How do you get a protein to hold on to a surface that is part grease and part charge? The target here, a class A beta-lactamase catalytic domain-containing protein from Geminocystaceae, offers nonpolar side chains on loops and helices, interspersed with acids and bases. A binder has to cover the former without stranding the latter away from water. All structures and outcomes here are computed, not measured: each effect reflects how a predictive model rates the interface.

The target sequence: MVKWFRRDFLSILTLASAGTFFTPMISKAINSDDLEAKIFPLFTNLPGKSTMKIKAVSQGNSMDVSLNSDIPLFCGSSFKVFVLTVFLRQMEEGKVNFEEELVINDEMRVLSSPVFGGVSGKTTALIALEAMMMHSDNTATDLIMAYVTPQAVREFIAEIGLANTLIPDSISVMFSYLLGAKNGEDWGWEKINQEMNSPNLPARSIINQEQSSITEGAATPSASSTDFVNFYSRALQGEFFKQEETLTEFKRILRLPAILDKFIPSGAIGYVKGGSIDLQPQYALCLAGGVNFSADTWAYYSFMINWEDSTGKETANISSNFLNSVKASLKIIENAIYNGR

The starting design, a 93-residue minibinder: MSFEGLNKEEFKEALKESLREFGERHKSSPAFREENIEKYVEKLMELYEKGNEDKFFEEFAEIFENVEDVEDQIRTIMVVYFAYDFYKFFKER

A model of the two together, with the target as the first chain:
């Protein structure tokens, strides 16, 4: 029912049923103008700025639908997938493992930490990775980032060619910046919490392009939809991992987020890391990941929206419409894949 | 499969299976023992029928009030948030 319930068991049963002599394929030229005509209005009719990209692949054939996909937007927590990937790569190098002890305390504590926010003590890296990816726990994120280093994450992003992807050194540094600190300064939990409750919050943009090197973190996380699709199309096929077991864990963790059930087509296996910010008047949503429709049929996707809402009264409606547009886009792609037979 | 169209018993079984699958990597934890999974599912159904979202975390977490080990507290919190995600899905459907 939830993401786990949609595992291979259902896929195996569906594929074994009668009547189909061939896998869904992109076997005839599907006019990309027809797909664009159906998909682009789903985003251009939304307020603010949206980007999207879907790359679907079946048996070596591909299709691509892209809207503003090279323009970086604030991606929120969606960058945490790079932190996960670097951890898993360091694990294959023997530098870390899932049983590593991490210490939860107020020195490392961060806002928006639904799992770690109320506890102190020791935990494992595996639990922190799961909390980071499943619930977007920011304390877990900063614990893992400190452990693998933000420099190693930036080096990975550069190594794989993601030219329009910038990350902060930590979530705590990002919140410090948004609340008035200099870029790279970390105010720590107590001051961030005090300033967040202040009646006079500074007006700082969530889009910040100050970082341009692998030696310095950006103030805020941003990415293009092209960069997310580039990453996921390679990562979900195991390009960044030497061992099948590592890819299995990568995929397992990316299936944990409950939001998958809101937009992944029924019967497909979805993978996601979402991102958002609600810092009135600035808002953002990001959904990036992959969909496995059948054994050799995938779509890799990124959908991002940044908008302003000075009262906050339209944000729930805009968020709902964006999610519906994401769902509709993936369904249109699924239909194009299967109807092309 | 979505939660839409499931009767109460089908939903309970789907939730149990989801918790078992998540717990595969945490089998030694008391949080994922079968008897505790059944308690979580029964508590979630109780809170769903009451419709008291404002007290969900307080009432659900009372199942785990005496957990002394920090790692087990963290696993308990993850279970509580997992159950809350299901509660929201079920209420929204």
């Amino acid at each position: 029912m939830v993401k786990w319930f949609r595992r291979d068991f259902l896929s195996i049963l569906t594929l074994a049923s009668a009547g189909t002599f061939f896998t869904p394929m992109i076997s005839k030229a599907i006019n990309s103008d027809d797909l664009e005509a159906k998909i682009f209005p789903l985003f251009t009719n939304l307020p603010g700025k949206s980007t999207m990209k879907i790359k679907a692949v079946s048996q070596g054939n591909s299709m691509d639908v892209s809207l503003n996909s090279d323009i970086p937007l604030f991606c929120g927590s969606s960058f945490k997938v790079f932190v996960l990937t670097v951890f898993l790569r360091q694990m294959e190098e023997g530098k870390v493992n899932f049983e590593e002890e991490l210490v939860i305390n107020d020195e490392m504590r961060v806002l928006s930490s639904p799992v770690f926010g109320g506890v102190s003590g020791k935990t494992t890296a595996l639990i922190a990775l799961e909390a980071m990816m499943m619930h977007s726990d920011n304390t877990a994120t900063d614990l893992i980032m400190a452990y693998v280093t933000p420099q190693a994450v930036r080096e990975f992003i550069a190594e794989i060619g993601l030219a329009n992807t910038l990350i902060p050194d930590s979530i705590s540094v990002m919140f410090s910046y948004l609340l008035g600190a200099k870029n790279g300064e970390d105010w720590g939990w107590e001051k961030i919490n005090q300033e967040m409750n202040s009646p006079n919050l500074p007006a700082r943009s969530i889009i910040n392009q100050e970082q341009s090197s692998i030696t310095e973190g950006a103030a805020t996380p941003s990415a293009s939809s092209t960069d997310f699709v580039n990453f996921y199309s390679r990562a979900l096929q195991g390009e960044f991992f030497k061992q099948e077991e590592t890819l299995t864990e990568f995929k397992r963790i990316l299936r944990l987020p409950a939001i998958l059930d809101k937009f992944i087509p029924s019967g497909a296996i979805g993978y996601v890391k979402g991102g958002s910010i609600d810092l009135q008047p600035q808002y953002a949503l990001c959904l990036a990941g992959g969909v496995n429709f059948s054994a050799d049929t995938w779509a890799y996707y990124s959908f991002m929206i940044n908008w302003e809402d000075s009262t906050g009264k339209e944000t729930a409606n805009i968020s709902s419409n964006f999610l519906n547009s994401v769902k509709a886009s993936l369904k249109i792609i699924e239909n194009a894949i299967y109807n092309g037979r | 499969m979505s939660f839409e169209g499931l009767n109460k018993e089908e939903f309970k079984e789907a939730l149990k299976e989801s918790l078992r699958e998540f717990g595969e990597r945490h089998k030694s934890s008391p949080a994922f023992r079968e008897e505790n999974i059944e308690k979580y599912v029964e508590k979630l159904m109780e809170l769903y029928e009451k419709g008291n979202e404002d007290k969900f975390f307080e009432e659900f977490a009372e199942i785990f009030e005496n957990v002394e080990d920090v790692e087990d507290q963290i696993r308990t919190i993850m279970v509580v948030y997992f159950a809350y995600d299901f509660y929201k899905f079920f209420k929204e459907r």

The binder lays its fourth helix along the site, with support from its first. Each candidate carries one or two mutations and is compared with the parent, the best design up to that point.

What does E71N do? The binder's E71, on helix 4, rests against the target's I127.

Result: Predicted affinity rises, and this candidate becomes the parent. N71 keeps I127 and adds a hydrogen bond to target T123, while the binder shifts and its E21 pairs with target R255. A short, neutral amide probably suits this spot between a hydroxyl and a hydrocarbon better than a charged glutamate.

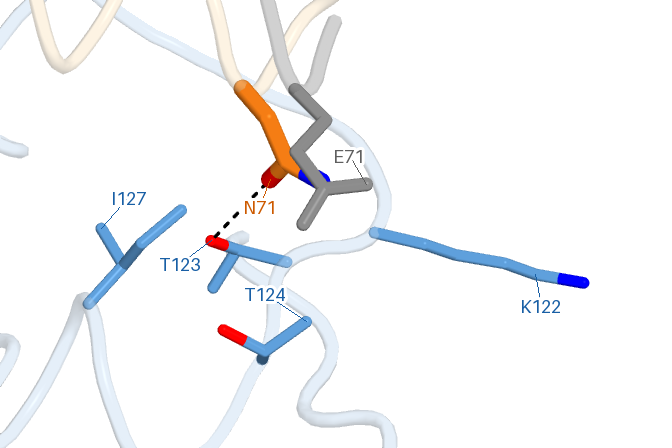
E71N near target T123 and I127, with the old side chain in gray, the new one in orange and target residues in blue. Dashes in these pictures mark polar contacts in a single prediction; the text follows the consensus of the predictions, so the two can differ.

What about reversing a charge with K88E? The binder's K88, also on helix 4, has no lasting contact with the target.

Result: The predicted effect is negative. E88 finds no partner either, and the binder settles differently. The contacts do not explain the loss.

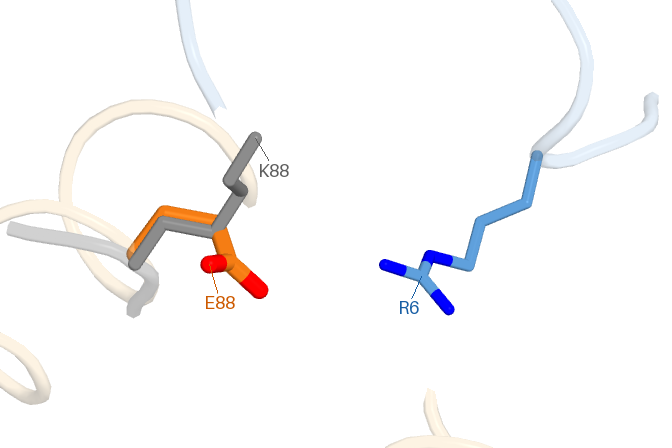
K88E and target R6, with the old binder superposed on the new pose.

How do I74V and F82L work as a pair? Binder I74 nestles among target F116, V119, T123 and I127, while binder F82 lies on target M134.

Result: Predicted affinity falls. In a shifted pose, L82 still reaches M134, but V74 loses T123. Valine may leave that hollow underfilled, though neither mutation can be blamed individually.

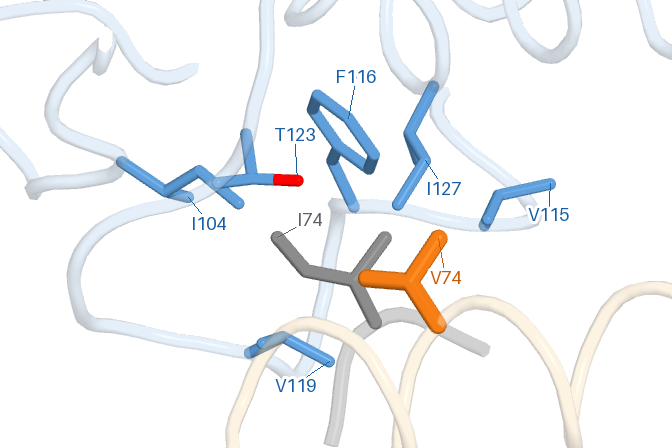
I74V among target F116, V119, T123 and I127.

Next is F89D: what happens when an acid replaces a ring? Binder F89, near the end of helix 4, leans on target D261 and K262.

Result: The predicted effect is negative. The binder moves, and D89 forms a salt bridge with K262 but gives up the ring's packing. An exposed ion pair probably cannot repay that loss, especially with the acidic D261 nearby.

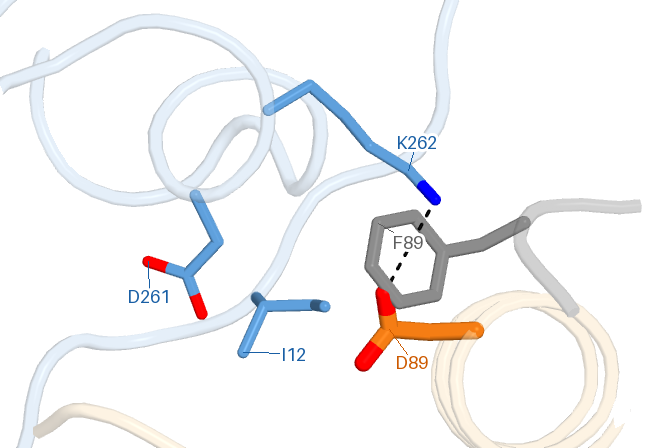
F89D beside target D261 and K262.

How does the small trim I77V play out? The binder's I77, midway along helix 4, touches V115 in a target loop.

Result: Predicted affinity falls. V77 keeps V115 and also meets target W4, and further contacts appear elsewhere. They offer no clear explanation, although the missing carbon may loosen the fit.

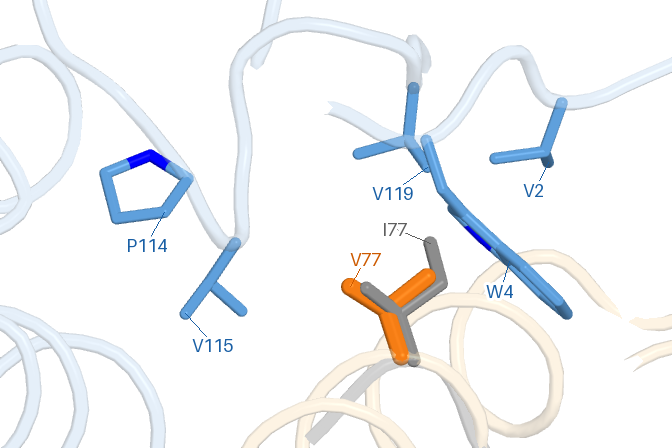
I77V near target W4 and V115, with the old binder overlaid on the new pose.

What comes of combining Q73Y and M78I? Binder Q73 only grazes target V119. Binder M78 contacts target V115, E130, A131 and H135, with a backbone hydrogen bond to H135.

Result: The predicted effect is strongly negative. Y73 still only grazes V119, while I78, in an altered pose, touches just V115 and M134. A stiff, branched isoleucine may fit poorly where methionine can bend, but the tyrosine could share responsibility.

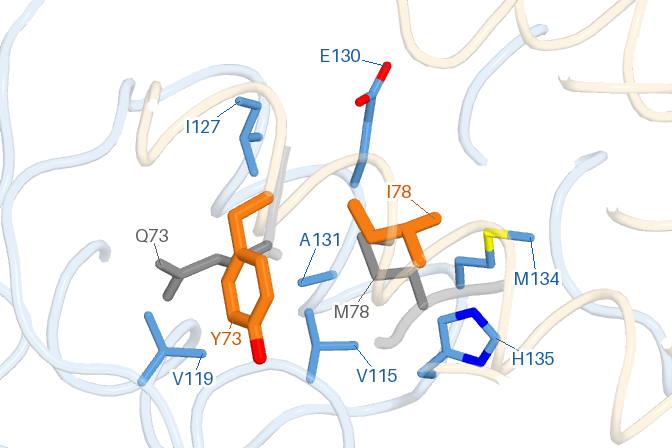
M78I and Q73Y, with target V115, V119, E130, A131, M134 and H135.

Over on helix 1, what does R25N change? Binder R25 lies along target L126, E249 and R252, forming a salt bridge with E249 while sitting close to the positive R252.

Result: Predicted affinity falls. The binder repositions, leaving N25 in contact with R252 alone, including a backbone hydrogen bond. The lost bridge to E249 apparently matters more than relief from the like charge.

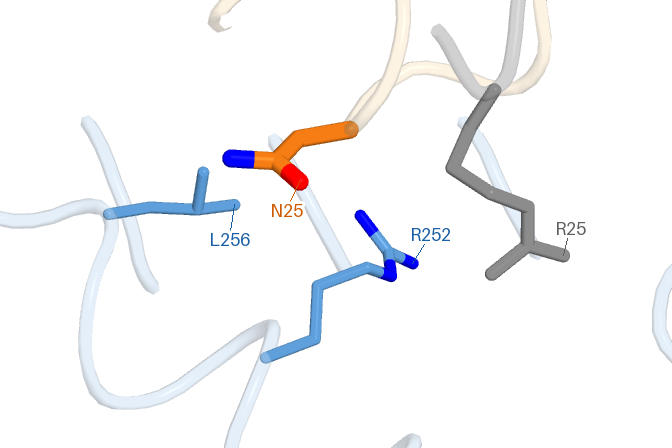
R25N by target R252 and L256, with the old binder superposed on the new pose.

What is the effect of R93Y at the binder's tip? The terminal R93 brushes target K262.

Result: The predicted effect is negative. Y93 holds no stable contact, and as the binder shifts, its E21 loses target R255 and its F89 leaves target K262. The cost may come from these indirect changes.

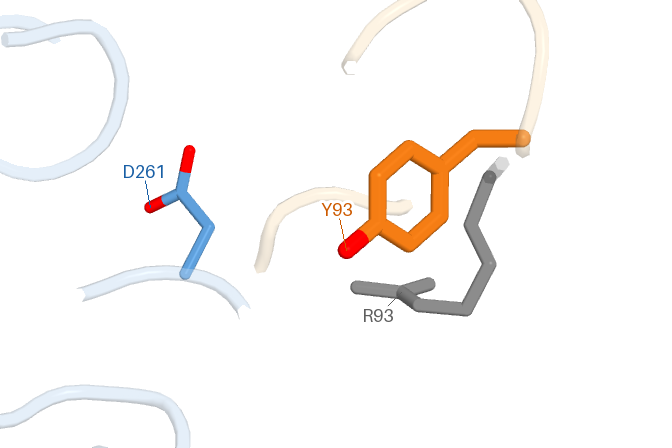
R93Y near target D261, with the old binder overlaid on the new pose.

How does F82V fare? The binder's F82 ring sits against M134 on a target helix.

Result: Predicted affinity falls. V82 loses M134 and only skims target H135. Valine is probably too short to span the gap between the helices.

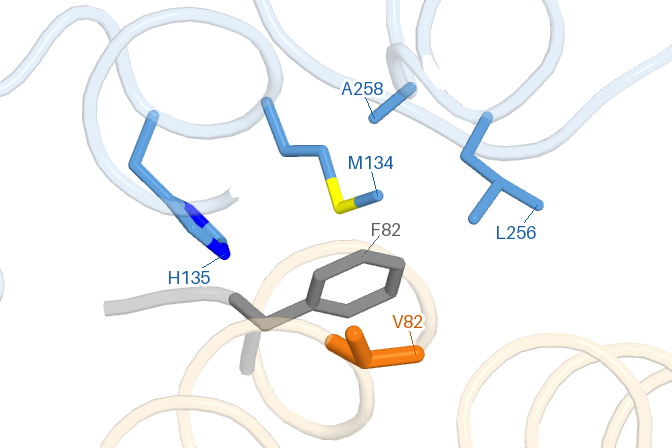
F82V with target M134, H135, L256 and A258.

What if both M78Q and F82K bring in polar groups? Binder M78 spans target V115, E130, A131 and H135, and binder F82 covers target M134.

Result: Predicted affinity is essentially unchanged, and the parent stays. In a new pose, Q78 touches V115 and M134, while K82 hydrogen-bonds to the backbone of target L256. Long, flexible side chains may be acceptable at both positions, or one mutation may offset the other.

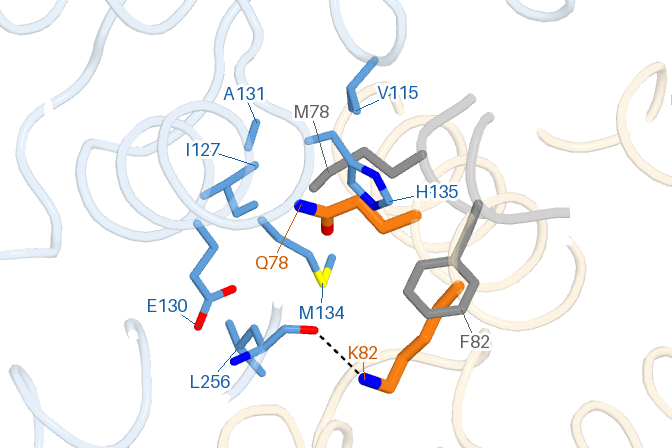
M78Q and F82K near target V115, M134 and L256.

Where do R25K and I77Y lead together? Binder R25 bridges to target E249 and touches L126 and R252, while binder I77 meets target V115.

Result: Predicted affinity falls sharply. K25 keeps the charge but loses the bridge, making only glancing contact with target E130 and R252. Y77 reaches target W4, V115 and V119. Lysine may lack arginine's reach, or tyrosine may crowd the loop; this pair cannot separate the two.

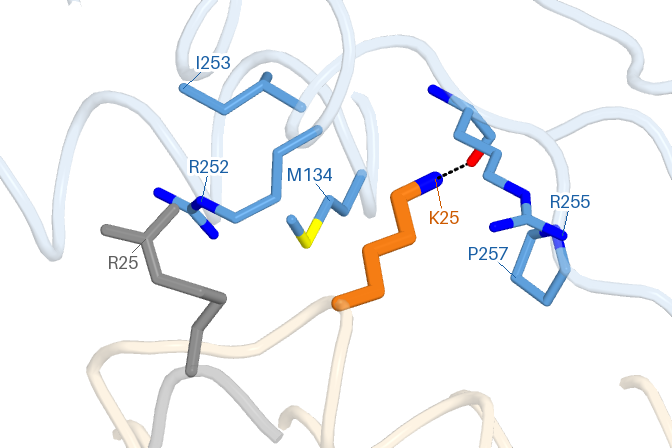
R25K near target R252 and R255, with the old binder superposed on the new pose.

Does swapping isomers with I74L matter? Binder I74 sits in the hollow lined by target F116, V119, T123 and I127.

Result: The predicted effect is positive, and I74L joins E71N in the new parent. L74 keeps those neighbors and adds target I104 and V115. Leucine branches farther from the backbone, which probably places its bulk deeper in the hollow, and it generally suits a helix well.

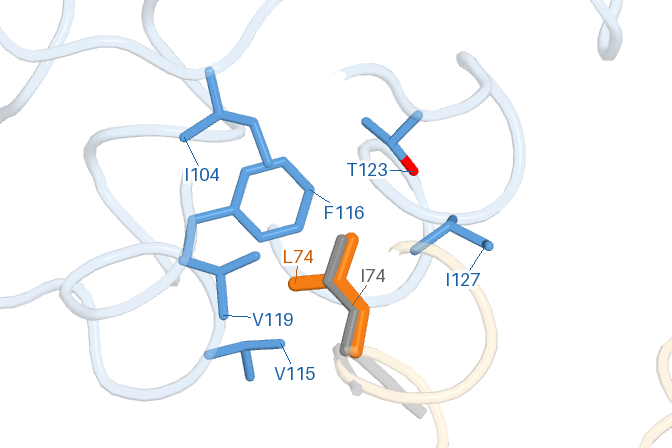
I74L among target I104, V115, F116, V119, T123 and I127.

And leucine one turn along, with M78L? Binder M78 still contacts target V115, E130, A131 and H135.

Result: Predicted affinity falls steeply. L78 retains only V115 and A131, and the binder moves, taking its F82 and F86 off target L260. Since glutamine also shed contacts here in a tolerated pair, shape seems the likelier problem: leucine's fork may not fit where a slender chain does.

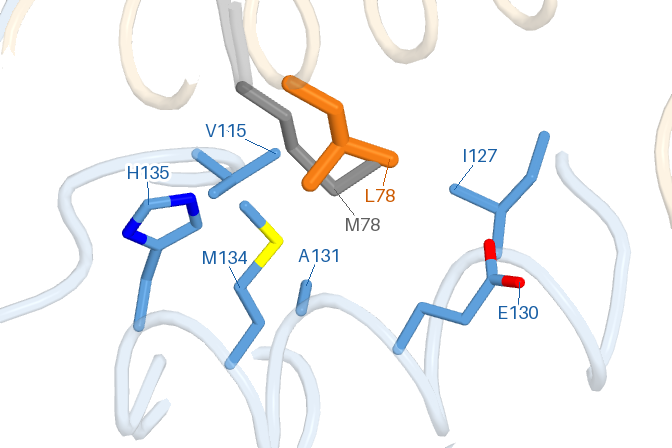
M78L with target V115, E130, A131 and H135.

What follows from the charge reversal R25D? Binder R25 touches target L126 and pairs with E249, next to the positive R252.

Result: The predicted effect is large and negative. D25 contacts R252 and hydrogen-bonds to target W4, but the E249 bridge is gone. The shifted binder also loses its E21 bridge to target R255 and its F82 contacts with target I259 and L260. Every replacement tried at position 25 forfeits E249, suggesting that this pairing helps anchor helix 1.

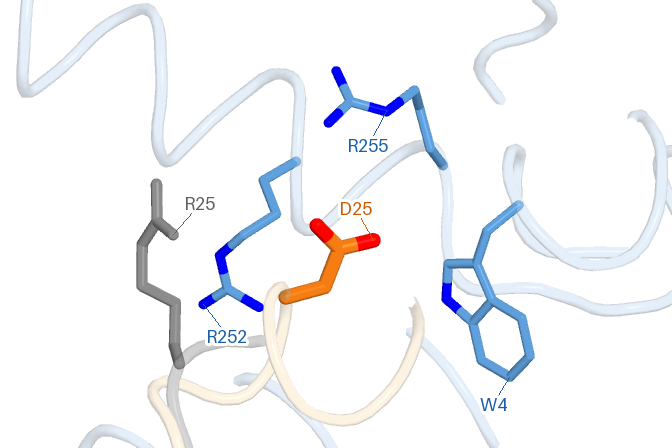
R25D near target W4, R252 and R255, with the old binder overlaid on the new pose.

What does Y84E bring? The binder's Y84, on helix 4, makes no consistent contact with the target.

Result: Predicted affinity falls a long way. E84 makes none either, yet the pose changes: binder F82 loses target I259 and L260, and binder F86 loses L260. The tyrosine may support the binder's own structure, though the interface contacts cannot establish that.

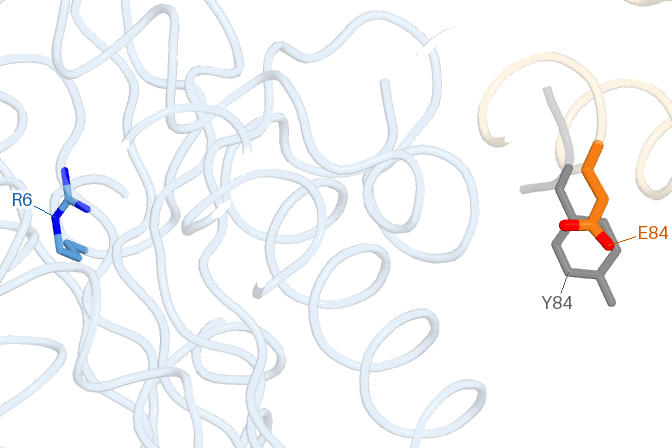
Y84E and target R6.

How do V67I and F89I act together? Binder V67 lies in a loop with no regular target contact, and binder F89 now rests on target K262 alone.

Result: Predicted affinity rises, and both mutations carry forward. I67 stays off the target, while I89 touches A258 as well as K262. As the binder adjusts, its R75 forms a salt bridge with target E130 and its F3 gains a backbone hydrogen bond to target D261, although the E21 bridge to R255 disappears. A compact nonpolar group at 89 may let the helix seat better, but either mutation could be responsible.

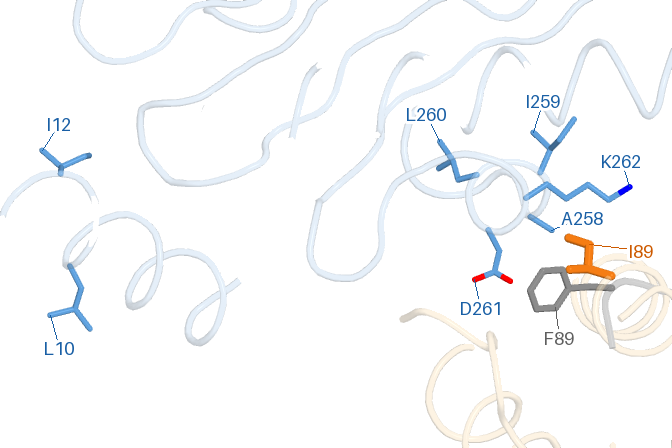
F89I near target A258, D261 and K262.

What about F3L, near the binder's N-terminus? Binder F3 lies against target D261, with a backbone hydrogen bond to it.

Result: The predicted effect is neutral, so the parent is kept. L3 hardly reaches D261, and binder D85 loses a hydrogen bond to target H135. New contacts with target V2 and F5 may compensate, or the ring may simply contribute little.

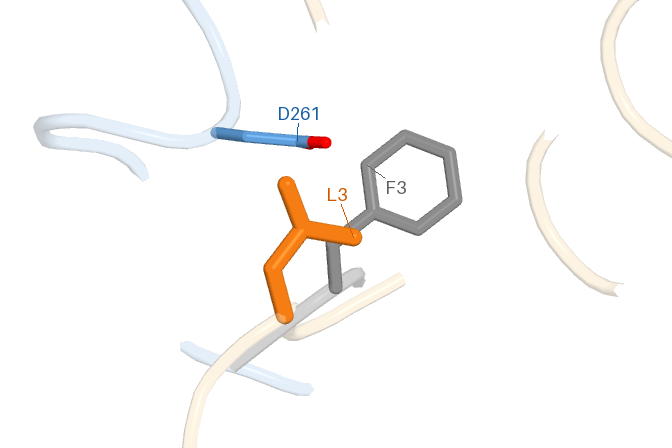
F3L beside target D261, with the old binder superposed on the new pose.

The best design carries V67I, E71N, I74L and F89I. Its predicted affinity is far above that of the starting design, and its interface is modelled with confidence.

Its sequence: MSFEGLNKEEFKEALKESLREFGERHKSSPAFREENIEKYVEKLMELYEKGNEDKFFEEFAEIFENIEDVNDQLRTIMVVYFAYDFYKIFKER

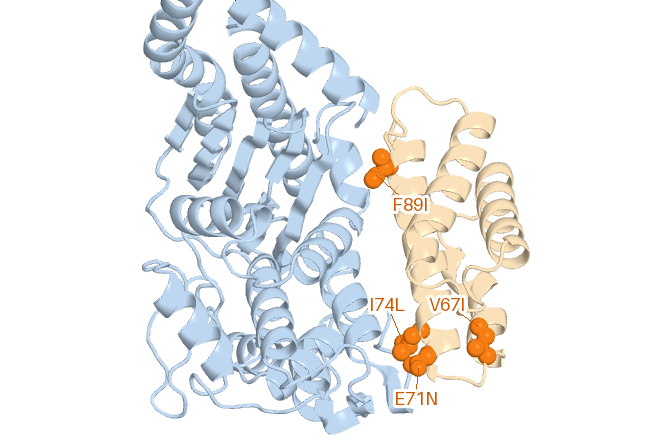
The final complex, with the target in pale blue, the binder in pale orange and the mutated side chains as orange spheres.

So what does this target want? The predictions favor a nonpolar stripe along binder helix 4. That means leucine at 74, filling the hollow around target F116, V119 and I127, and isoleucine at 77 against V115. Position 78 appears to need a slender, flexible chain such as methionine, and 82 needs enough length to reach the target, as phenylalanine does at M134. At 89, a nonpolar side chain beside target A258 and K262 is favored over an acid.

Around that stripe, the predictions favor well-placed polar partners: asparagine at binder position 71 for target T123, and arginine at 25 for target E249. The best design also pairs its R75 with target E130, E92 with K262 and R93 with D261, though those bridges are not tested in isolation.

The predictions argue against valine at 77 or 82, leucine and probably isoleucine at 78, tyrosine at 93, and acids at 25, 84, 88 or 89. Even residues that make no steady contact with the target deserve care, since changing them can move the whole binder.